Substitutions in a minibinder against a DUF5340 domain-containing protein

The surface covered by the binder was a largely nonpolar face of the target's helices, together with a neighboring strand near the N-terminus and a few polar and charged side chains. The target was a DUF5340 domain-containing protein from Cyanophyceae, and the binder was a 65-residue minibinder that laid two helices across this face. All structures and binding outcomes described here were computed, not measured.

Target sequence: MKPIPLPSHVHYELLLQLLERKTLAAVEQQPALKEQVQQMIISLRKAFAQQKQLEDICKQTQVSFECRWSLNSVAAPFDESPNIPSQTPSNVNHT

Starting binder sequence: MESDESLSSRIKKAVLEPMRELFRVAKQLERIFGNFIGSPDIIEIVKEILEEILEIWYEILRQFS

Predicted complex (target, then binder):
Amino acid sequence: MKPIPLPSHVHYELLLQLLERKTLAAVEQQPALKEQVQQMIISLRKAFAQQKQLEDICKQTQVSFECRWSLNSVAAPFDESPNIPSQTPSNVNHT
Amino acid sequence: MESDESLSSRIKKAVLEPMRELFRVAKQLERIFGNFIGSPDIIEIVKEILEEILEIWYEILRQFS
Repeated sequence: MKPIPLPSHVHYELLLQLLERKTLAAVEQQPALKEQVQQMIISLRKAFAQQKQLEDICKQTQVSFECRWSLNSVAAPFDESPNIPSQTPSNVNHT
Repeated sequence: MESDESLSSRIKKAVLEPMRELFRVAKQLERIFGNFIGSPDIIEIVKEILEEILEIWYEILRQFS
């Protein structure tokens, strides 16, 4: 009866967006740091894919899971509309 | 690999892989931005979100231990 709590996909996508759009830009002139940030992005994408594999295992074994948005109020105070940024038709988050 | 393991054993193994990768991200974040926390709002946000993700994964392990 207890669903497995999983991070929302938005947490991963927000991290990836911050790393790819803000952090890589900040280290653009430092190739060694840029490579390290790219390694973080690769590892984070791998973890995200592995979460999707766990979700598949849960479906196969009839284990329910639920997405958690926040254990504290990080996502709630400034990001109430977690949209996938594949298409940005409504951009309420300016940062 | 296809032993008749319990459901919780299979879930526990599937949890450890992403946790290992997320720990790698946390270590890299600390090395790149280290103790230099005094300036960037972006780095603080990245750290907080990553720690939130990790805490949820720790909660999963507690349910299956």

At the start, the binder's first helix followed the target from Leu33 to Val63. Its second helix lay against the target's Ile4 to Lys22 stretch and also reached Arg68 and Ser70. Each design was made from the best design so far, and substitutions were carried forward only when predicted binding improved.

1. I11Y replaced an isoleucine in the binder's first helix that rested against target Leu54. Predicted binding was essentially unchanged. Tyr11 kept that contact, reached target Ile57 and Val63, and formed a hydrogen bond to Thr61, while binder Leu7 lost its contact with the same threonine. The larger ring may partly have taken over surface that was already covered.

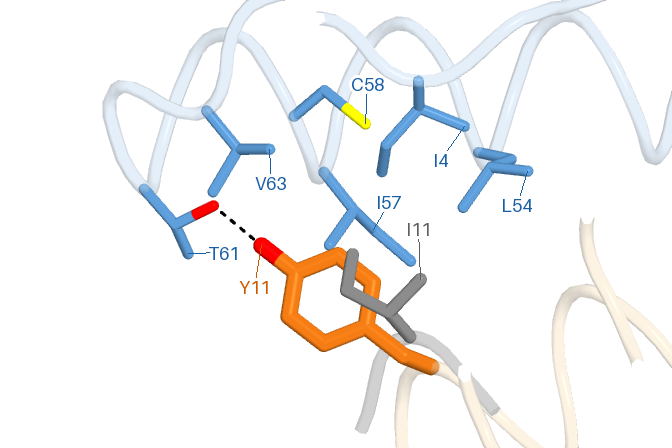
I11Y near target Leu54, Ile57, Thr61 and Val63, with the old side chain in gray, the new one in orange and target residues in blue. These views use one predicted model apiece and draw its polar contacts as dashes; a bond that most other predictions lack is treated as absent in the text.

2. V46I enlarged a second-helix valine that sat among target Leu15, Leu18 and Leu19. The substitution was predicted to be harmless, with no real gain. Ile46 met the same leucines, which suggested that valine already covered this nonpolar patch adequately.

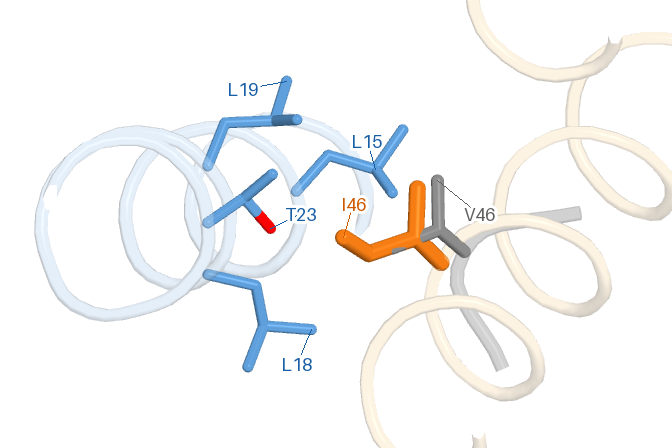
V46I beside target Leu15, Leu18, Leu19 and Thr23.

3. I42H put histidine in place of a second-helix isoleucine that touched target Leu18 and Lys22. The design was predicted to bind more tightly and became the best design so far. His42 gave up Leu18, stayed against Lys22 and formed hydrogen bonds with the side chain and backbone of target Thr23. A polar ring probably suited this edge of the leucine patch because it could engage groups to which isoleucine cannot hydrogen-bond.

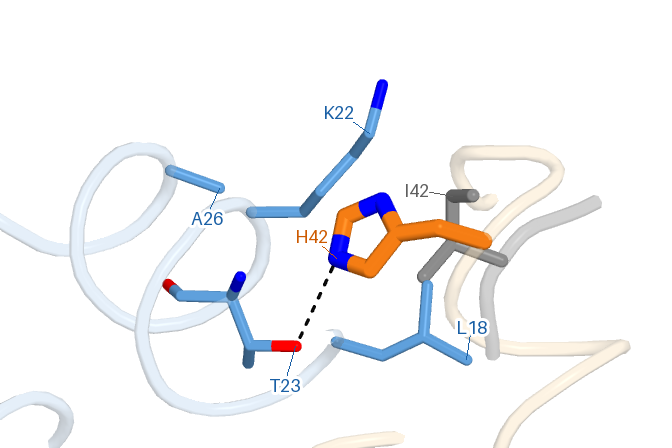
I42H with target Leu18, Lys22, Thr23 and Ala26.

4. E52D shortened a second-helix glutamate that only grazed target His11, Ser70 and Leu71. Predicted binding stayed about the same. Asp52 kept the negative charge and settled against target Leu71, apparently exchanging one minor contact for another.

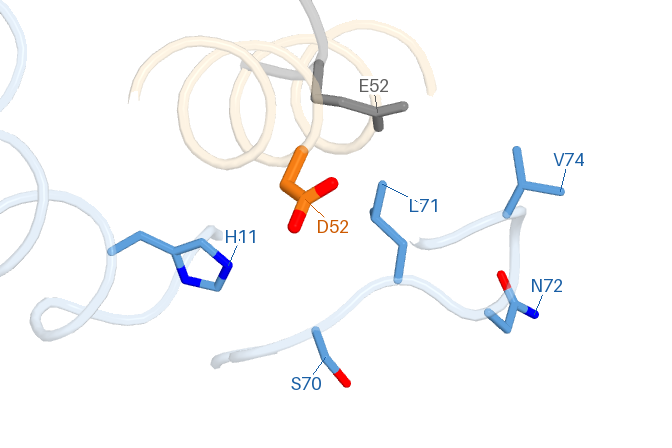
E52D near target His11, Ser70 and Leu71.

5. I53R introduced arginine where a second-helix isoleucine lay against target Pro7, His11 and Tyr12. Predicted binding was weaker, and the substitution was dropped. Arg53 formed hydrogen bonds to target His11 and the backbone of Ser8 but no longer touched Tyr12, and binder Trp57 lost its hydrogen bond to that tyrosine. The new bonds probably could not repay the cost of fitting a long, charged side chain into a mostly nonpolar site.

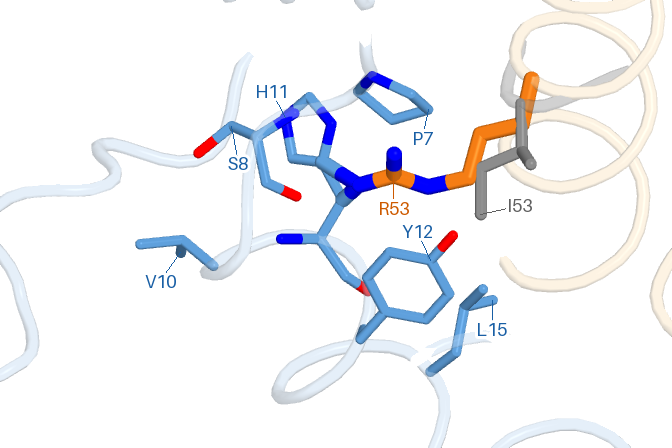
I53R among target Pro7, Ser8, His11 and Tyr12.

6. R10I, I32Y and E59R were made together. In the first helix, binder Arg10 had brushed target Ile57 and Gln60, and Ile32 had contacted target Gln36, Val37 and Met40. In the second, Glu59 had touched target Pro5 and formed a salt bridge with Arg68. The combination was predicted to diminish binding greatly and was discarded. Ile10 met target Ile57, Tyr32 lay against target Leu33 and Gln36 without reaching Val37 or Met40, and Arg59 moved to target Leu71. Charge reversal beside target Arg68 and a poor fit of the bulky tyrosine were both plausible causes, but neither was tested alone.

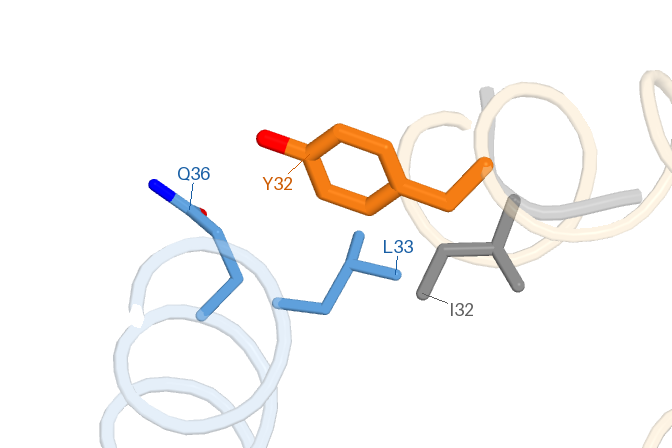
I32Y near target Leu33 and Gln36, with the previous binder superimposed on the new pose.

7. E17Q, V25I and I49L were conservative changes spread over both helices. Binder Glu17 had skimmed target Gln50, Val25 had sat against target Met40, Ser43 and Leu44, and Ile49 had met target His11, Leu14 and Leu15. Together they left predicted binding about where it was. Gln17 made firmer contact with Gln50, while Ile25 and Leu49 kept their predecessors' partners. Both nonpolar sites seemed to accept modest changes of shape.

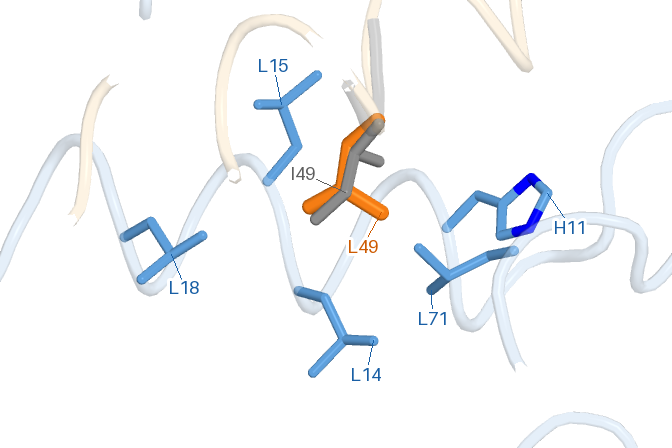
I49L against target His11, Leu14, Leu15 and Leu18.

8. F36M exchanged a phenylalanine in the loop between the binder's helices, where it touched target Val27. The change was predicted to be neutral. Met36 touched the same valine, so a flexible nonpolar chain appeared to serve as well as an aromatic ring.

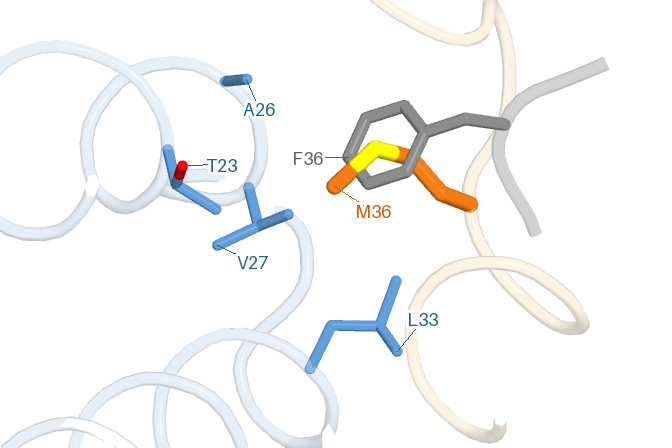
F36M near target Thr23, Ala26, Val27 and Leu33.

9. E55L removed the charge from a second-helix position that leaned on target Leu71. There was no appreciable change in predicted binding. Although leucine could in principle pair with another leucine, Leu55 made no lasting contact with the target, suggesting that the original contact contributed little.

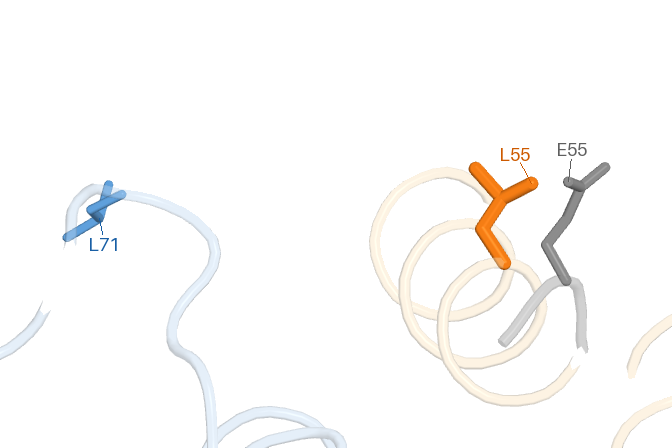
E55L and target Leu71.

10. S8Q, M19T and I45M were combined. Binder Ser8 and Met19, in the first helix, had no persistent target contact, while Ile45, in the second, touched target Leu18. Predicted binding was improved, and all three substitutions were carried forward alongside His42. Gln8 and Thr19 remained off the interface, whereas Met45 kept Leu18 and extended to target Pro77. Elsewhere, binder Val15 gained target Leu54 and binder Phe36 gained target Thr23, although binder Gln28 lost a hydrogen bond to the backbone of target Met40. Methionine's longer reach was one possible explanation, but it could not be separated from indirect effects of the other two substitutions.

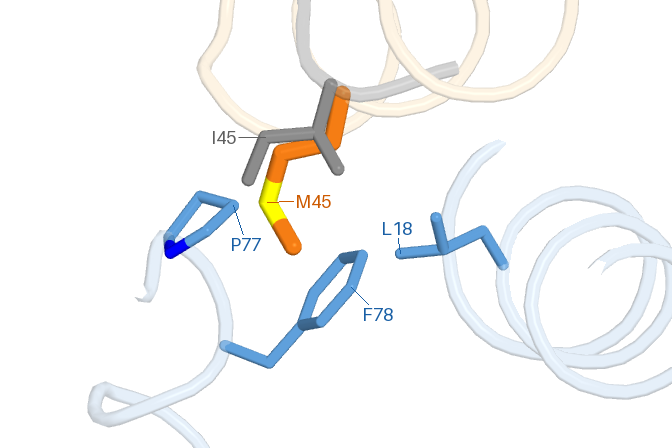
I45M with target Leu18, Pro77 and Phe78.

11. E21D, V46S and I49S shortened three binder side chains. Glu21, in the first helix, had contacted target Lys46 and Ala47, forming a salt bridge with the lysine. In the second helix, Val46 had met target Leu15, Leu18 and Leu19, and Ile49 had met target His11, Leu14 and Leu15. This design was predicted to bind far more weakly and was not kept. None of the new residues held a stable contact, and the binder shifted on the target, losing first-helix contacts with target Leu33 and Leu54. Serine was probably too small and polar to cover the leucines, and aspartate may have been too short for the salt bridge, though their shares of the loss were unresolved.

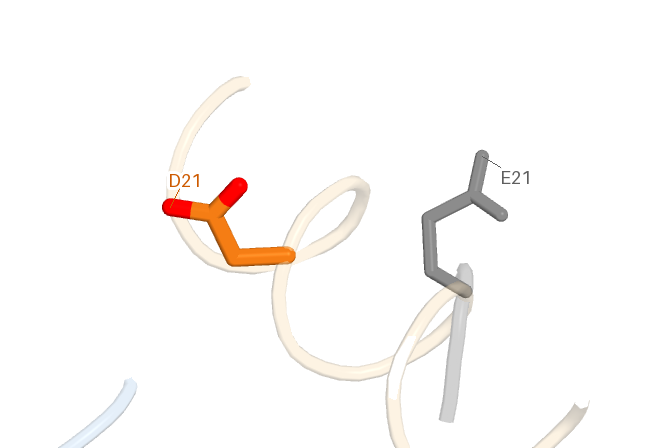
E21D with the previous binder overlaid on the new pose and no target residue close enough to draw.

12. E17K reversed the charge of a first-helix residue lying against target Gln50. Predicted binding was effectively unchanged. Lys17 lay against the same glutamine, an uncharged partner that presumably had little preference for either sign.

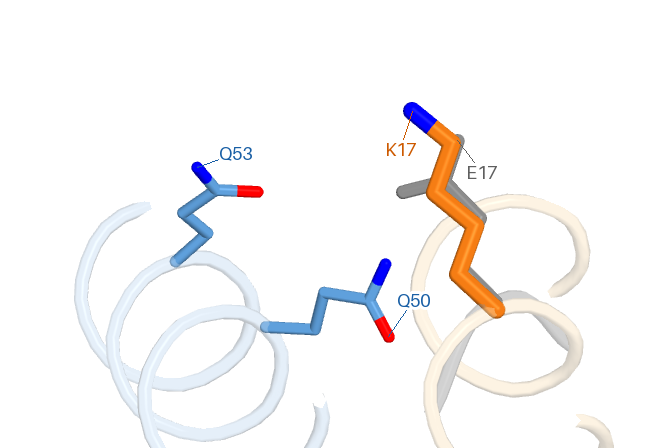
E17K beside target Gln50 and Gln53.

13. I53L moved the branch point of the second-helix side chain that contacted target Pro7, His11 and Tyr12. The substitution was predicted to boost binding and was carried forward. Leu53 kept the same partners, but other contacts rearranged: binder Ile60 gained target Leu6 and binder Ile11 gained target Val63, while binder Ile56 lost target Pro5 and Leu6 and binder Val15 lost target Leu54. These exchanges did not clearly explain the gain. Leucine may have fitted the site better, and it is generally more favorable in a helix than isoleucine.

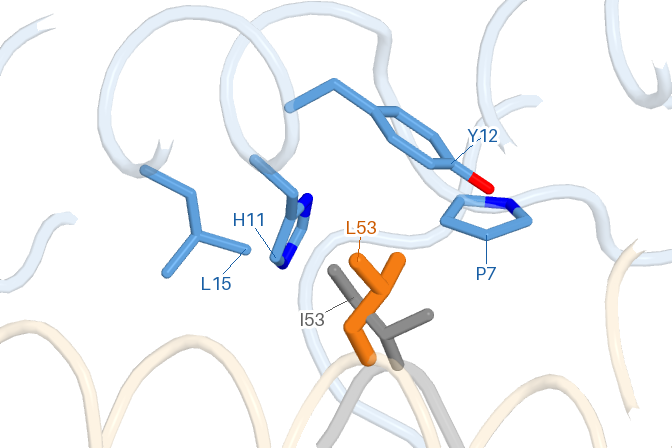
I53L among target Pro7, His11, Tyr12 and Leu15.

14. I56T placed a smaller, more polar residue at a second-helix position touching target Pro7 and Arg68. It was predicted to be neither helpful nor harmful. Thr56 retained Pro7 and lost Arg68, while binder Glu52 picked up target Leu71. Threonine's similar branching may have preserved enough of the fit against the proline.

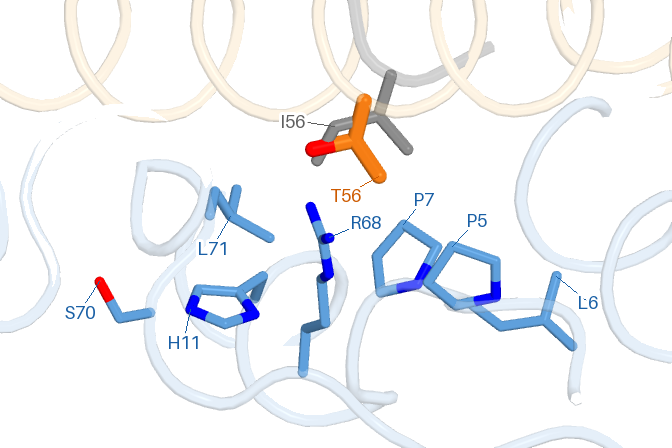
I56T near target Pro5, Leu6, Pro7 and Arg68.

15. I49L, I56Y and I60K altered three isoleucines along the binder's second helix. Ile49 had touched target His11 and Leu15, Ile56 target Pro7 and Arg68, and Ile60 the target strand at Ile4, Pro5 and Leu6. Predicted binding was sharply reduced, so the isoleucines stayed. Leu49 met target Leu14 and Leu15, Tyr56 kept only Pro7, and Lys60 kept only Pro5. Binder Phe64 also lost target Ile4, which binder Ile11 now touched. Because Leu49 had been tolerated in design 7, the likelier causes were the charge of Lys60 beside a nonpolar strand, the bulk of Tyr56, or both.

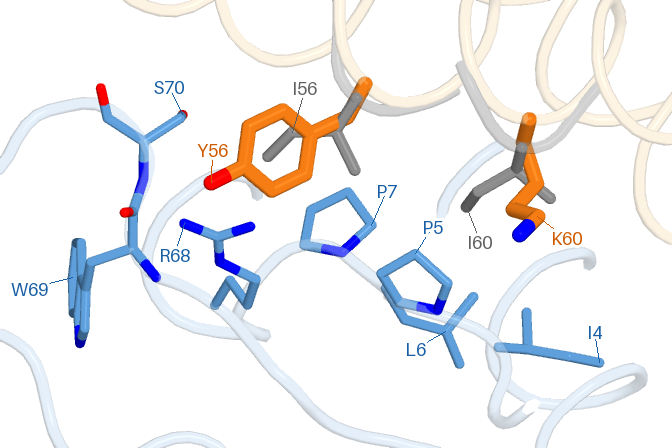
I56Y and I60K along target Ile4, Pro5, Leu6, Pro7 and Arg68.

16. E52D was tried again, now in a binder whose Glu52 rested against target His11 and Ser70. The design was predicted to bind about as tightly as the best design so far. Asp52 touched target Leu71 instead, as in design 4, suggesting that the glutamate's contacts were readily replaced.

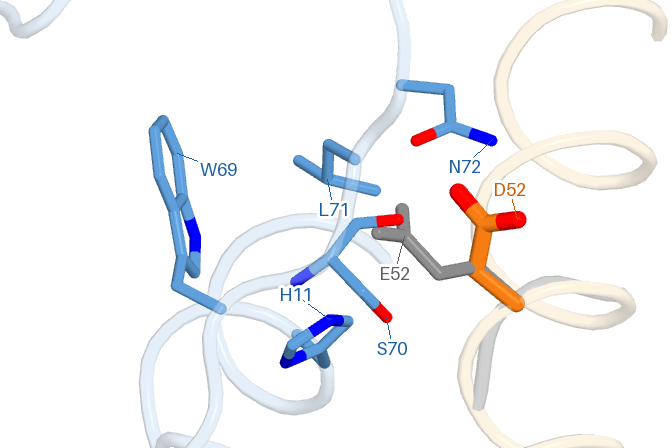
E52D with target His11, Trp69, Ser70 and Leu71.

17. E48A trimmed a second-helix glutamate that had no regular partner on the target. Predicted binding held steady. Ala48 likewise stayed clear of the target, which probably explained the tolerance, and a new hydrogen bond between binder Glu52 and target Ser70 brought no evident benefit.

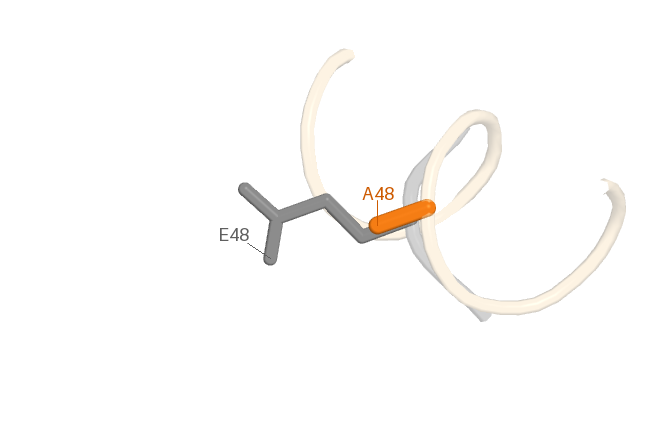
E48A, with no target residue near enough to be shown.

18. E55R gave a positive charge to the second-helix position where glutamate touched target Leu71. The reversal made little difference to predicted binding. Arg55 only brushed the leucine, consistent with a peripheral position at which acidic, nonpolar and basic residues all fared alike.

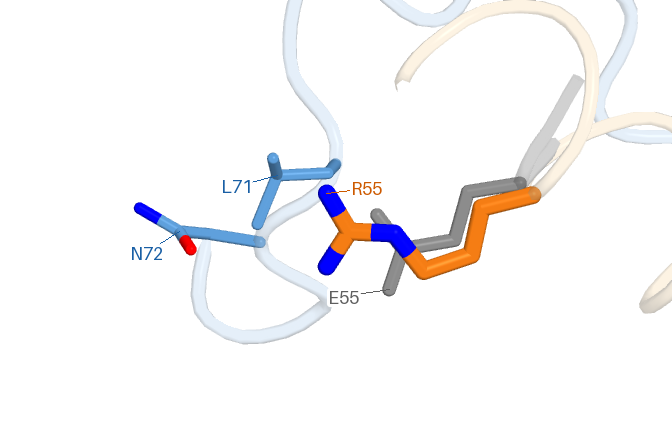
E55R near target Leu71 and Asn72.

The best design overall was design 13, which carried S8Q, M19T, I42H, I45M and I53L. Its predicted binding was much stronger than that of the starting binder, and its interface was modelled with confidence.

Final binder sequence: MESDESLQSRIKKAVLEPTRELFRVAKQLERIFGNFIGSPDHIEMVKEILEELLEIWYEILRQFS

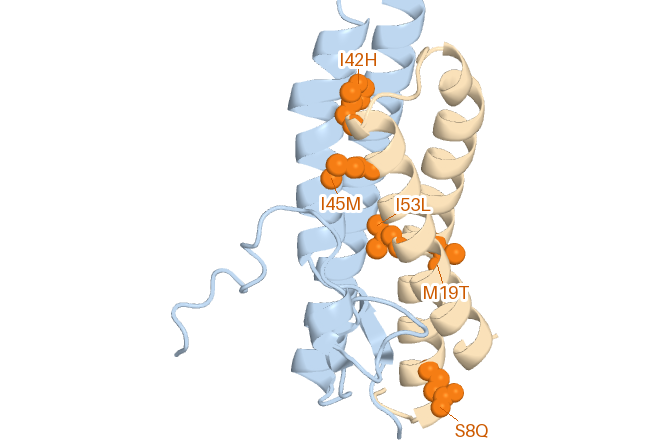
The final complex, with the target in pale blue, the binder in pale orange and side chains that differ from the start as orange spheres.

Against this target, the predictions favored a continuous nonpolar face on the binder's second helix: aliphatic residues at positions 46 and 49 over the leucines around target Leu15, leucine at 53 against target Pro7, His11 and Tyr12, and Ile60 and Phe64 along the strand at target Ile4. Binder Trp57, which was never varied, added nonpolar contacts and a hydrogen bond to target Tyr12. On the first helix, valine or isoleucine at 25 and isoleucine at 32 covered the area around target Met40. Among polar contacts, the predictions favored His42, hydrogen-bonded to target Thr23, and the best design retained the salt bridge from Glu21 to target Lys46. Met45 against target Leu18 was supported only in combination with Gln8 and Thr19, and its contact with target Pro77 did not persist.

Binder positions 11, 17, 36, 48, 52 and 55 tolerated the substitutions tried, as 56 did threonine, without predicted gain. The predictions argued directly against arginine at 53. They also disfavored combinations that put serines at 46 and 49 with a shorter acid at 21, tyrosine at 56 with lysine at 60, or tyrosine at 32 with isoleucine at 10 and a positive charge at 59, although no single substitution in those groups was shown to be responsible.